The surface this nanobody covers, on a rhodanese domain-containing protein from Pseudomonadota, is built from helices and loops. It includes a largely hydrophobic helical patch, a loop bearing prolines and a tryptophan, and a basic region rich in arginine.

Target sequence: MFEEVSSPEAHNILQKSIDVVLIDVRSSMEYEYVGHPVGSIHIPIKEPPGWEILPNFIDNVKSELMKKFPDINDLFSIQILLMCRSGRRSGEAALLLESEGYKNTINIVDGFEGDKDMNGHRSVINGWRFHDLPWEQN

Starting nanobody: EVQLQASGGGLVQPGGSLRLSCAASGITISDVWMSWYRQAPGKQREVVATILDDGSTHYQDSVEGRFTISRDMAKNTVYLQMNSLKPEDTAVYFCNAYNLSDDPKDYWGQGTQVTVSS

Co-folded model of the target and the binder:
């Protein structure tokens, strides 16, 4: 079972660990238009049209991990923080990676934009952007 | 049932202008992301312009400065103003709505043909 953390907890892990990555699994338009965490690796799990899990998602994760950790003895032990808009798609990503043998996947439950408040607005109660953690926008 | 009705395409000379309209029913356009896509013959469908639920706008590099996406909340309609049209803009244009909730879904309108003759 994958762990779950808040976005501030995820940032703290990134600051204190060497063998850790942050993977943003949002669509390309979200990554570009809404913004994304500084230093994140963008590997979309779903894209329009259709919003189905992309068939190369697992292969893309493996490829990016091998680039970042070319000398790693056990790829499946790398700590992987997963983020989407508000935790659902990144939870799906964590389950999929666990089924492929990854042992150290962590879902960021509040995501980049966070949950909606009572008025339907995001980034006003939680999320990476609400906490003003390092992020950029193209 | 969500329906998106695109219109306003046609034949225009290079340097000309067209305004596309996308009338929506079954959704409220301020609750979703609205995009215009285009598909030229033999090419993949590509996003051209997007207006987010908060009203912010984003454009493909090749159309930025020439195209403007806008919306009329009272008519539940999204527009694409296309100025300084080029032969490369020739395509079928589609409007799209993205509901990026916890279970994201998209909706597509029928296309409208834009032809820029050289």
């Amino acid at each position: 079972m994958f762990e779950e953390v808040s976005s501030p907890e995820a940032h703290n892990i990134l600051q204190k660990s060497i063998d850790v990555v942050l993977i943003d699994v949002r669509s390309s338009m979200e990554y570009e238009y809404v913004g994304h965490p500084v230093g994140s690796i963008h590997i979309p799990i779903k894209e329009p049209p259709g919003w189905e899990i992309l068939p190369n998602f697992i292969d893309n994760v493996k490829s990016e991990l091998m680039k970042k950790f070319p000398d790693i003895n056990d790829l499946f032990s790398i700590q992987i923080l997963l983020m989407c808009r508000s935790g659902r798609r990144s939870g799906e990503a964590a389950l999929l990676l666990e089924s492929e043998g990854y042992k150290n996947t962590i879902n960021i439950v509040d995501g980049f934009e966070g949950d909606k408040d009572m008025n339907g607005h995001r980034s006003v109660i939680n999320g990476w952007r609400f906490h003003d953690l390092p992020w950029e926008q193209n | 049932e969500v329906q998106l009705q695109a219109s306003g395409g046609g034949l225009v000379q290079p340097g000309g202008s067209l305004r596309l309209s996308c009338a929506a029913s079954g959704i409220t356009i301020s609750d979703v992301w609205m995009s215009w896509y285009r598909q030229a013959p033999g090419k993949q469908r590509e996003v051209v312009a997007t207006i987010l639920d908060d009203g912010s706008t984003h454009y493909q590099d090749s159309v930025e400065g020439r195209f403007t996406i806008s919306r009329d909340m009272a008519k539940n309609t999204v527009y694409l103003q296309m100025n300084s049209l080029k032969p490369e803009d020739t395509a079928v244009y589609f409007c799209n709505a993205y509901n990026l909730s916890d279970d994201p879904k998209d909706y597509w309108g029928q296309g409208t043909q834009v032809t820029v003759s050289s």

All structures and binding effects here are computed rather than measured, with each outcome reflecting how a structure prediction model judges the interface. Residues are numbered sequentially along each chain, not by an antibody scheme.

At the start, the binder's Trp33 (CDR1), Val47 (framework), Thr50 and His58 (both CDR2) cover the helical patch of target Met29, Glu30, Tyr33 and Val34. CDR3 spreads from that patch across the target loop running from Pro48 to Trp51, and on to target Arg85, Ser86, Arg88 and Arg89. The binder's framework Trp108 rests on target Pro49. Each variant is made from, and compared with, the best design so far, called the baseline.

## Variant 1: Ser35Phe

Replacing the binder's Ser35, in CDR1, with phenylalanine weakens predicted binding. The serine makes no consistent contact with the target, and the variant cannot be placed with confidence. Lost contacts therefore offer no explanation, though a bulky ring may simply not fit here.

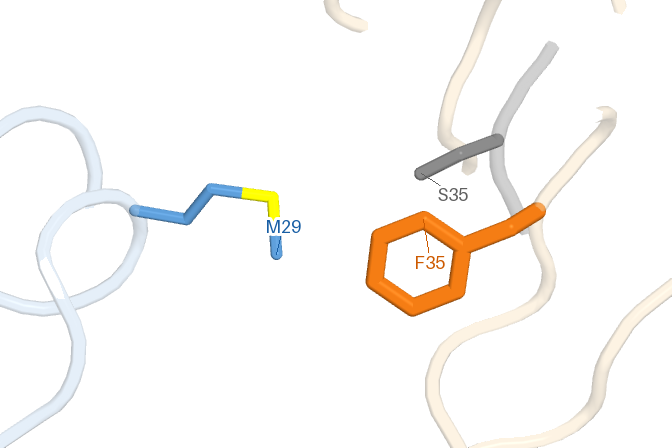
Ser35Phe near target Met29, with the old side chain in gray, the new one in orange and the target in blue. Only one of the repeated predictions is pictured each time, with dashes for its possible hydrogen bonds; the text follows the consensus of the predictions, so the two can differ.

## Variant 2: Asp106Thr

With Asp106Thr in CDR3, predicted binding is weaker. The aspartate hydrogen-bonds to the backbone of target Gly50 and lies against Trp51, whereas threonine touches target Pro49 and Trp51 without that bond. Binder Tyr98 also loses target Pro48. New contacts from binder Asp53 and Leu100 to target Arg85 apparently do not compensate.

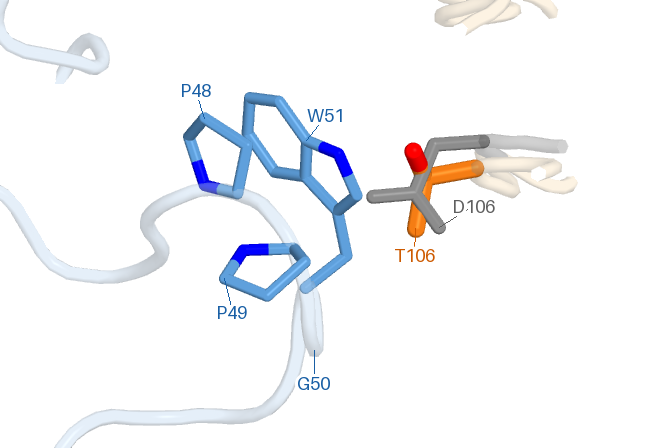
Asp106Thr beside target Pro48, Pro49, Gly50 and Trp51.

## Variant 3: Thr50Asp

Thr50Asp, in CDR2, makes predicted binding far weaker. The threonine sits against target Tyr33, and with aspartate the model finds no reliable arrangement of the complex. A likely reason is the cost of pulling a charged group out of water to lie beside an aromatic ring.

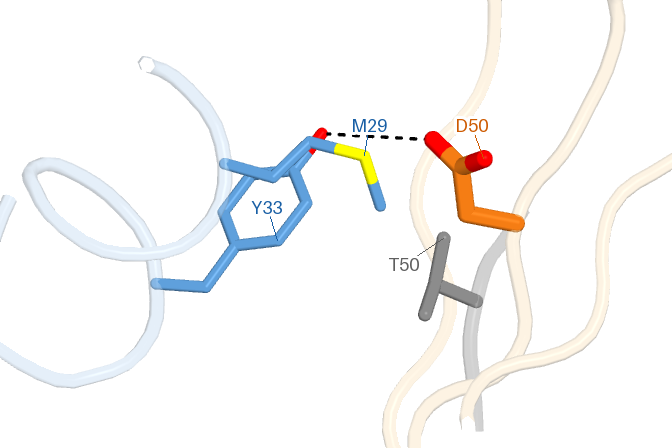
Thr50Asp with target Met29 and Tyr33.

## Variant 4: Asp106Ser

Predicted binding is weaker for Asp106Ser. The variant's placement is too uncertain to read contacts from. Serine is polar but shorter than aspartate and uncharged, so it may be a poor substitute in the hydrogen bond to the target's Gly50 backbone.

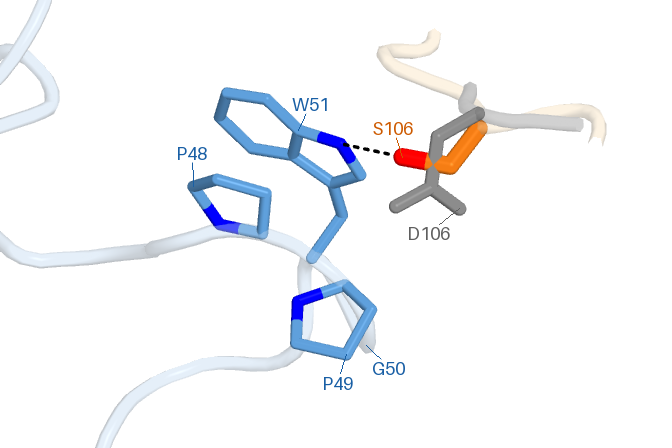
Asp106Ser and the target loop from Pro48 to Trp51.

## Variant 5: His58Phe

The CDR2 replacement His58Phe gives weaker predicted binding. Histidine leans on target Tyr33, while the phenylalanine variant has no dependable modelled position. Both side chains are flat rings, which suggests that histidine's polarity or smaller size matters here.

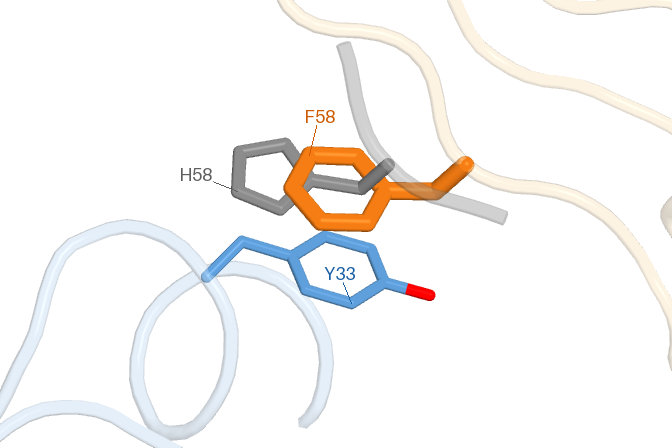
His58Phe next to target Tyr33.

## Variant 6: Asp106Tyr

Asp106Tyr weakens predicted binding. An aromatic ring could in principle stack on the target loop's prolines or tryptophan, but no convincing complex emerges. Tyrosine probably cannot reproduce the aspartate's compact hydrogen bond to target Gly50.

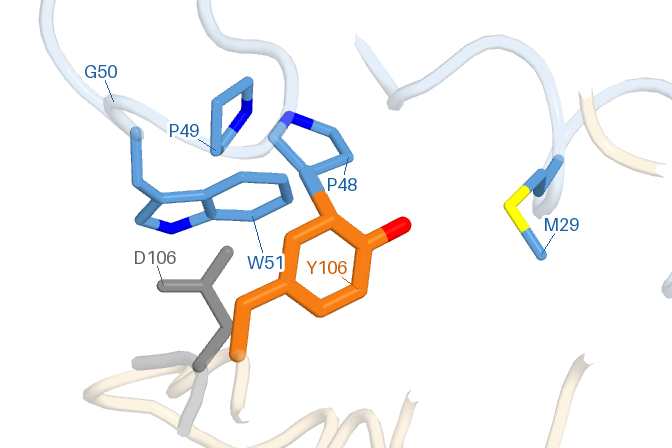
Asp106Tyr with target Met29 and the loop from Pro48 to Trp51.

## Variant 7: Asp106Trp

For Asp106Trp, predicted binding is again weaker, and the model is unsure how the binder sits. Small and large replacements have now both fallen short, pointing to the aspartate's particular interaction with target Gly50 more than to size alone.

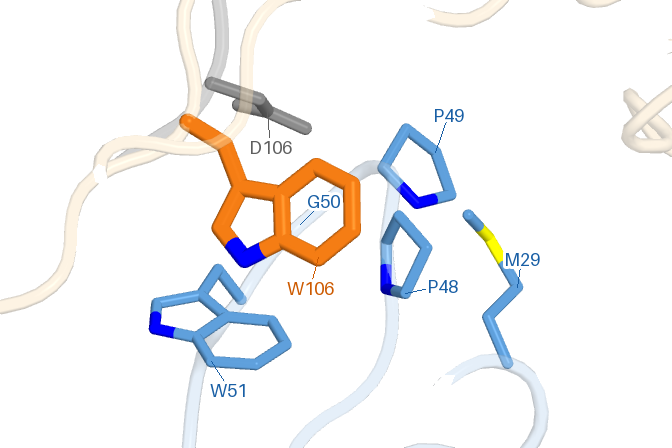
Asp106Trp among target Met29, Pro48, Pro49, Gly50 and Trp51.

## Variant 8: Trp33Asn

Predicted binding becomes far weaker with Trp33Asn in CDR1. The binder's tryptophan spans target Met29, Glu30 and Val34, and without it the complex is not confidently modelled. Small, polar asparagine presumably cannot replace the broad ring that covers this mostly hydrophobic patch.

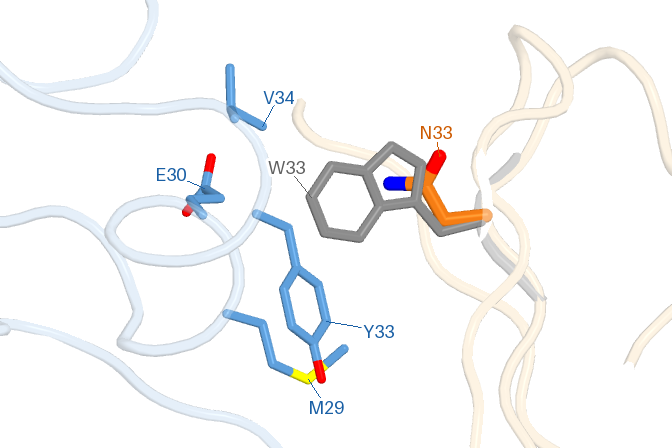
Trp33Asn, laid onto the earlier design's pose, with target Met29, Glu30, Tyr33 and Val34.

## Variant 9: Lys105Leu

Lys105Leu, in CDR3, leaves predicted binding about the same. Either side chain only grazes target Trp51. Elsewhere, binder Tyr98 trades packing against target Met29 and Pro48 for a hydrogen bond to Glu30, binder Leu100 shifts from target Trp51 to Arg85, and binder Leu52 meets target Tyr33. These changes may cancel out, and the starting design remains the baseline.

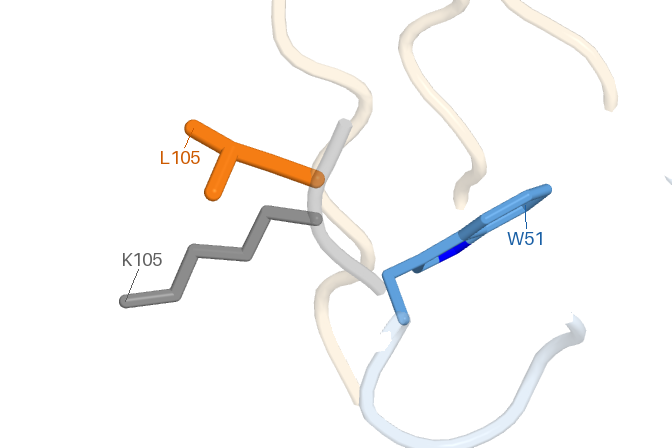
Lys105Leu beside target Trp51.

## Variant 10: Ser101Asp

Ser101Asp, in CDR3, makes predicted binding stronger. Where serine only brushes target Arg85 and Arg122, aspartate forms salt bridges with target Lys116 and Arg122. Binder Asp53 also gains a salt bridge to target Arg85, and binder Leu52 settles against target Tyr33. Matching a negative charge to this basic region plausibly explains the gain, and the variant becomes the baseline.

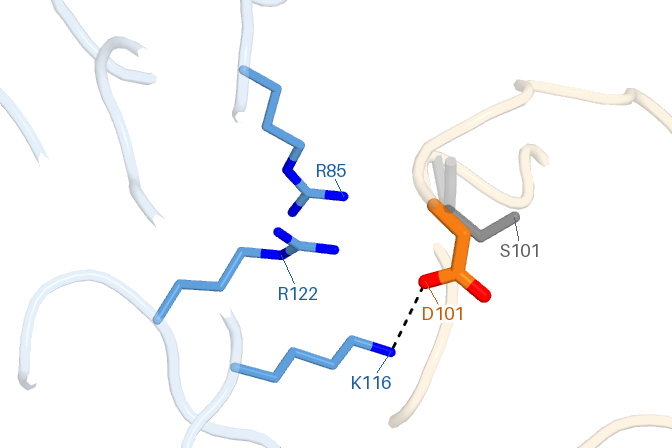
Ser101Asp with target Arg85, Lys116 and Arg122.

## Variant 11: Ser56Gly

Predicted binding is essentially unchanged by Ser56Gly in CDR2. Neither residue holds a contact with the target, and any extra backbone freedom from glycine seems to matter little. The baseline keeps its serine.

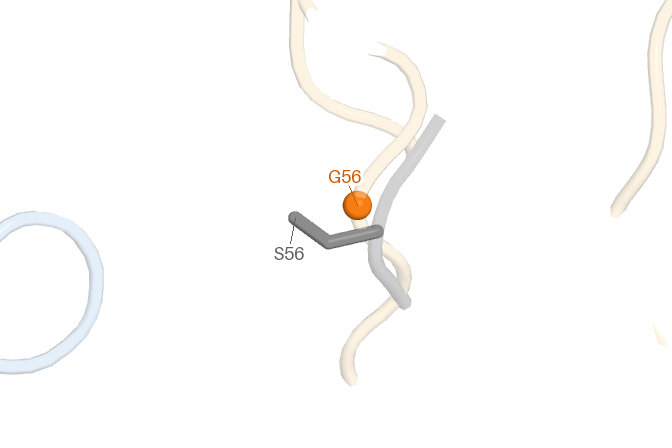
Ser56Gly, with no target residue close enough to draw.

## Variant 12: Ile29Val

The CDR1 replacement Ile29Val makes little difference to predicted binding. It shortens a hydrophobic side chain by one carbon at a position that does not steadily engage the target before or after. It is not carried forward.

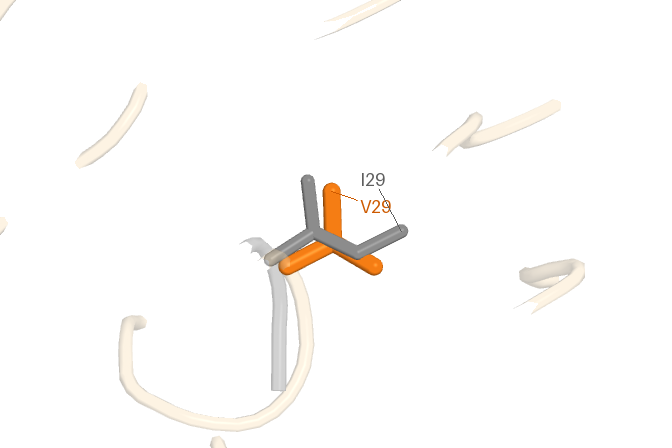
Ile29Val, with no target residue near enough to be shown.

## Variant 13: Pro104Ile

With Pro104Ile in CDR3, predicted binding stays about level. Isoleucine lies against target Trp51 and Arg89 just as proline does, suggesting that nonpolar contact matters more here than proline's rigid ring. Binder Asp101 gains a salt bridge to target Arg85, while binder Asp106 loses a contact with target Pro49. Proline stays in the baseline.

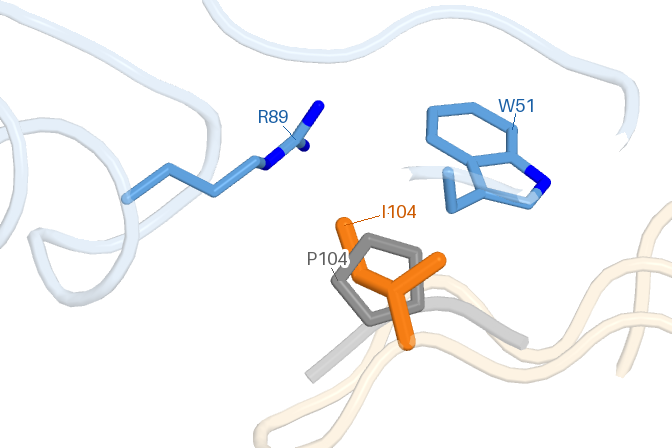
Pro104Ile with target Trp51 and Arg89.

## Variant 14: Asn99Asp

Predicted binding is stronger with Asn99Asp in CDR3. Neither side chain makes a lasting target contact, and the gain seen elsewhere is binder Thr50 meeting target Met29, so the contacts do not clearly explain the result. The added negative charge might complement the basic region from a distance or help shape CDR3. This replacement joins Ser101Asp in the baseline.

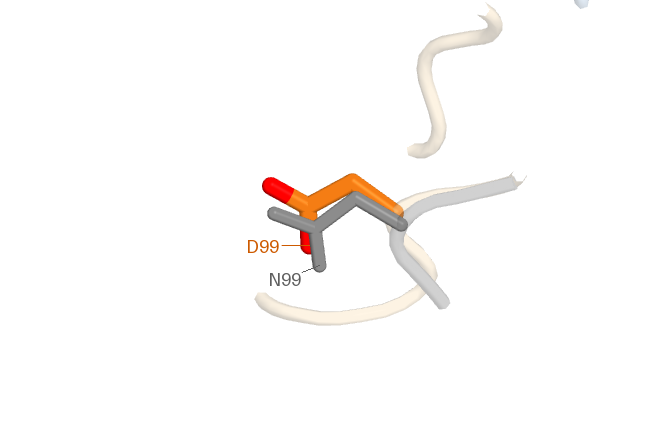
Asn99Asp, with no target residue within drawing range.

## Variant 15: Asp102Glu

Asp102Glu, also in CDR3, has no appreciable effect on predicted binding. In the current baseline, the aspartate both rests against target Arg88 and forms a salt bridge with it. The longer glutamate keeps the bridge but not the packing, so the charge pairing may be what counts. Aspartate is retained.

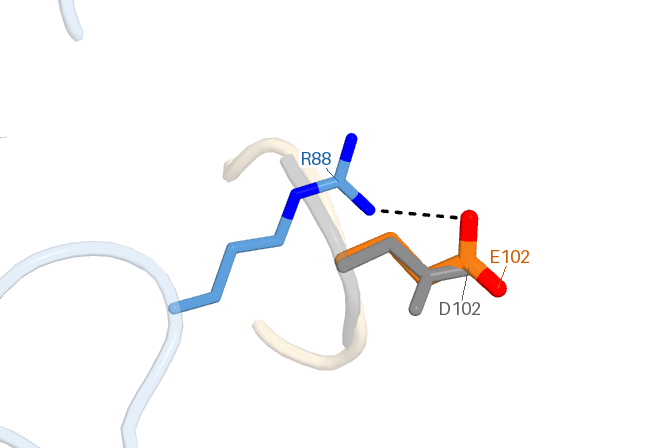
Asp102Glu beside target Arg88.

## Variant 16: Tyr98Met

The CDR3 replacement Tyr98Met strengthens predicted binding. The baseline's tyrosine and the new methionine both contact target Met29, Pro48 and Trp51, so a change of partners cannot account for it. A flexible, nonpolar chain may fit among them better than a rigid ring with a hydroxyl group. The baseline takes on this replacement too.

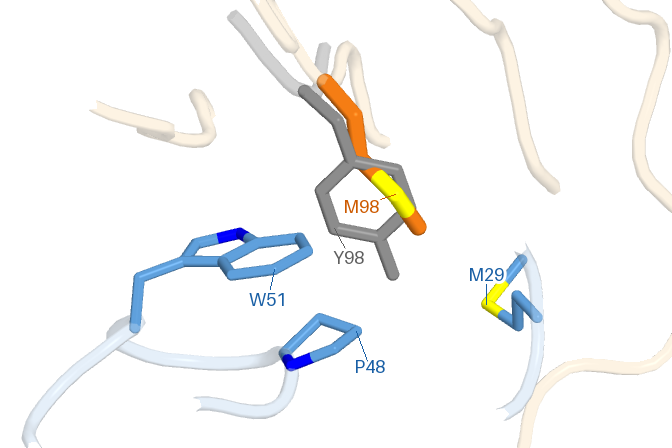
Tyr98Met among target Met29, Pro48 and Trp51.

## Variant 17: Asp106Asn

Predicted binding is far weaker with Asp106Asn. Asparagine still lies against target Trp51, but hydrogen-bonds to the backbone of target Pro49 instead of Gly50. Binder Leu100 also loses its backbone hydrogen bond to target Arg85. Although similar in shape to aspartate, asparagine lacks the charge and adds a hydrogen-bond donor, which may redirect the bond and unsettle CDR3. The baseline keeps Asp106.

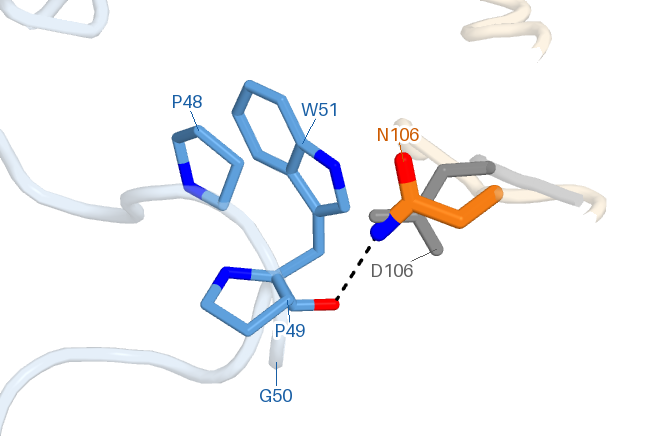
Asp106Asn with target Pro48, Pro49, Gly50 and Trp51.

## The final design and what the target favors

The best design combines Tyr98Met/Asn99Asp/Ser101Asp, all in CDR3. Its predicted binding is far stronger than that of the starting nanobody, though confidence in the modelled interface is moderate.

Final nanobody: EVQLQASGGGLVQPGGSLRLSCAASGITISDVWMSWYRQAPGKQREVVATILDDGSTHYQDSVEGRFTISRDMAKNTVYLQMNSLKPEDTAVYFCNAMDLDDDPKDYWGQGTQVTVSS

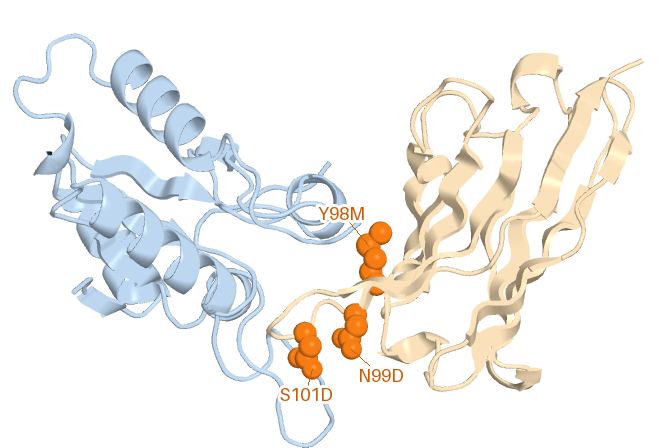
The whole final complex, with the target in pale blue, the binder in pale orange and the side chains that differ from the start as orange spheres.

Over the target's helical patch, the predictions favor a broad aromatic side chain at binder position 33, with binder Thr50, Leu52 and His58 gathered around target Tyr33. Between that patch and the proline-bearing loop, they prefer methionine to tyrosine at binder position 98. The binder's Leu100, Pro104 and Trp108 supply further nonpolar contact, with isoleucine serving about equally at 104.

Toward the basic region, the predictions favor acidic side chains: binder Asp101 pairs with target Lys116 and Arg122, binder Asp53 with target Arg85, and either aspartate or glutamate at binder position 102 with target Arg88. Aspartate is also preferred at binder position 99, despite making no steady contact. At binder position 106, aspartate, with its hydrogen bond to the target's Gly50 backbone, outperforms every alternative tried.

Negative charge is not favored everywhere, and the predictions argue against aspartate at binder position 50, beside the hydrophobic patch. They also advise against phenylalanine at binder positions 35 and 58, a small polar residue in place of binder Trp33, and exchanging binder Asp106 even for a side chain as similar as asparagine.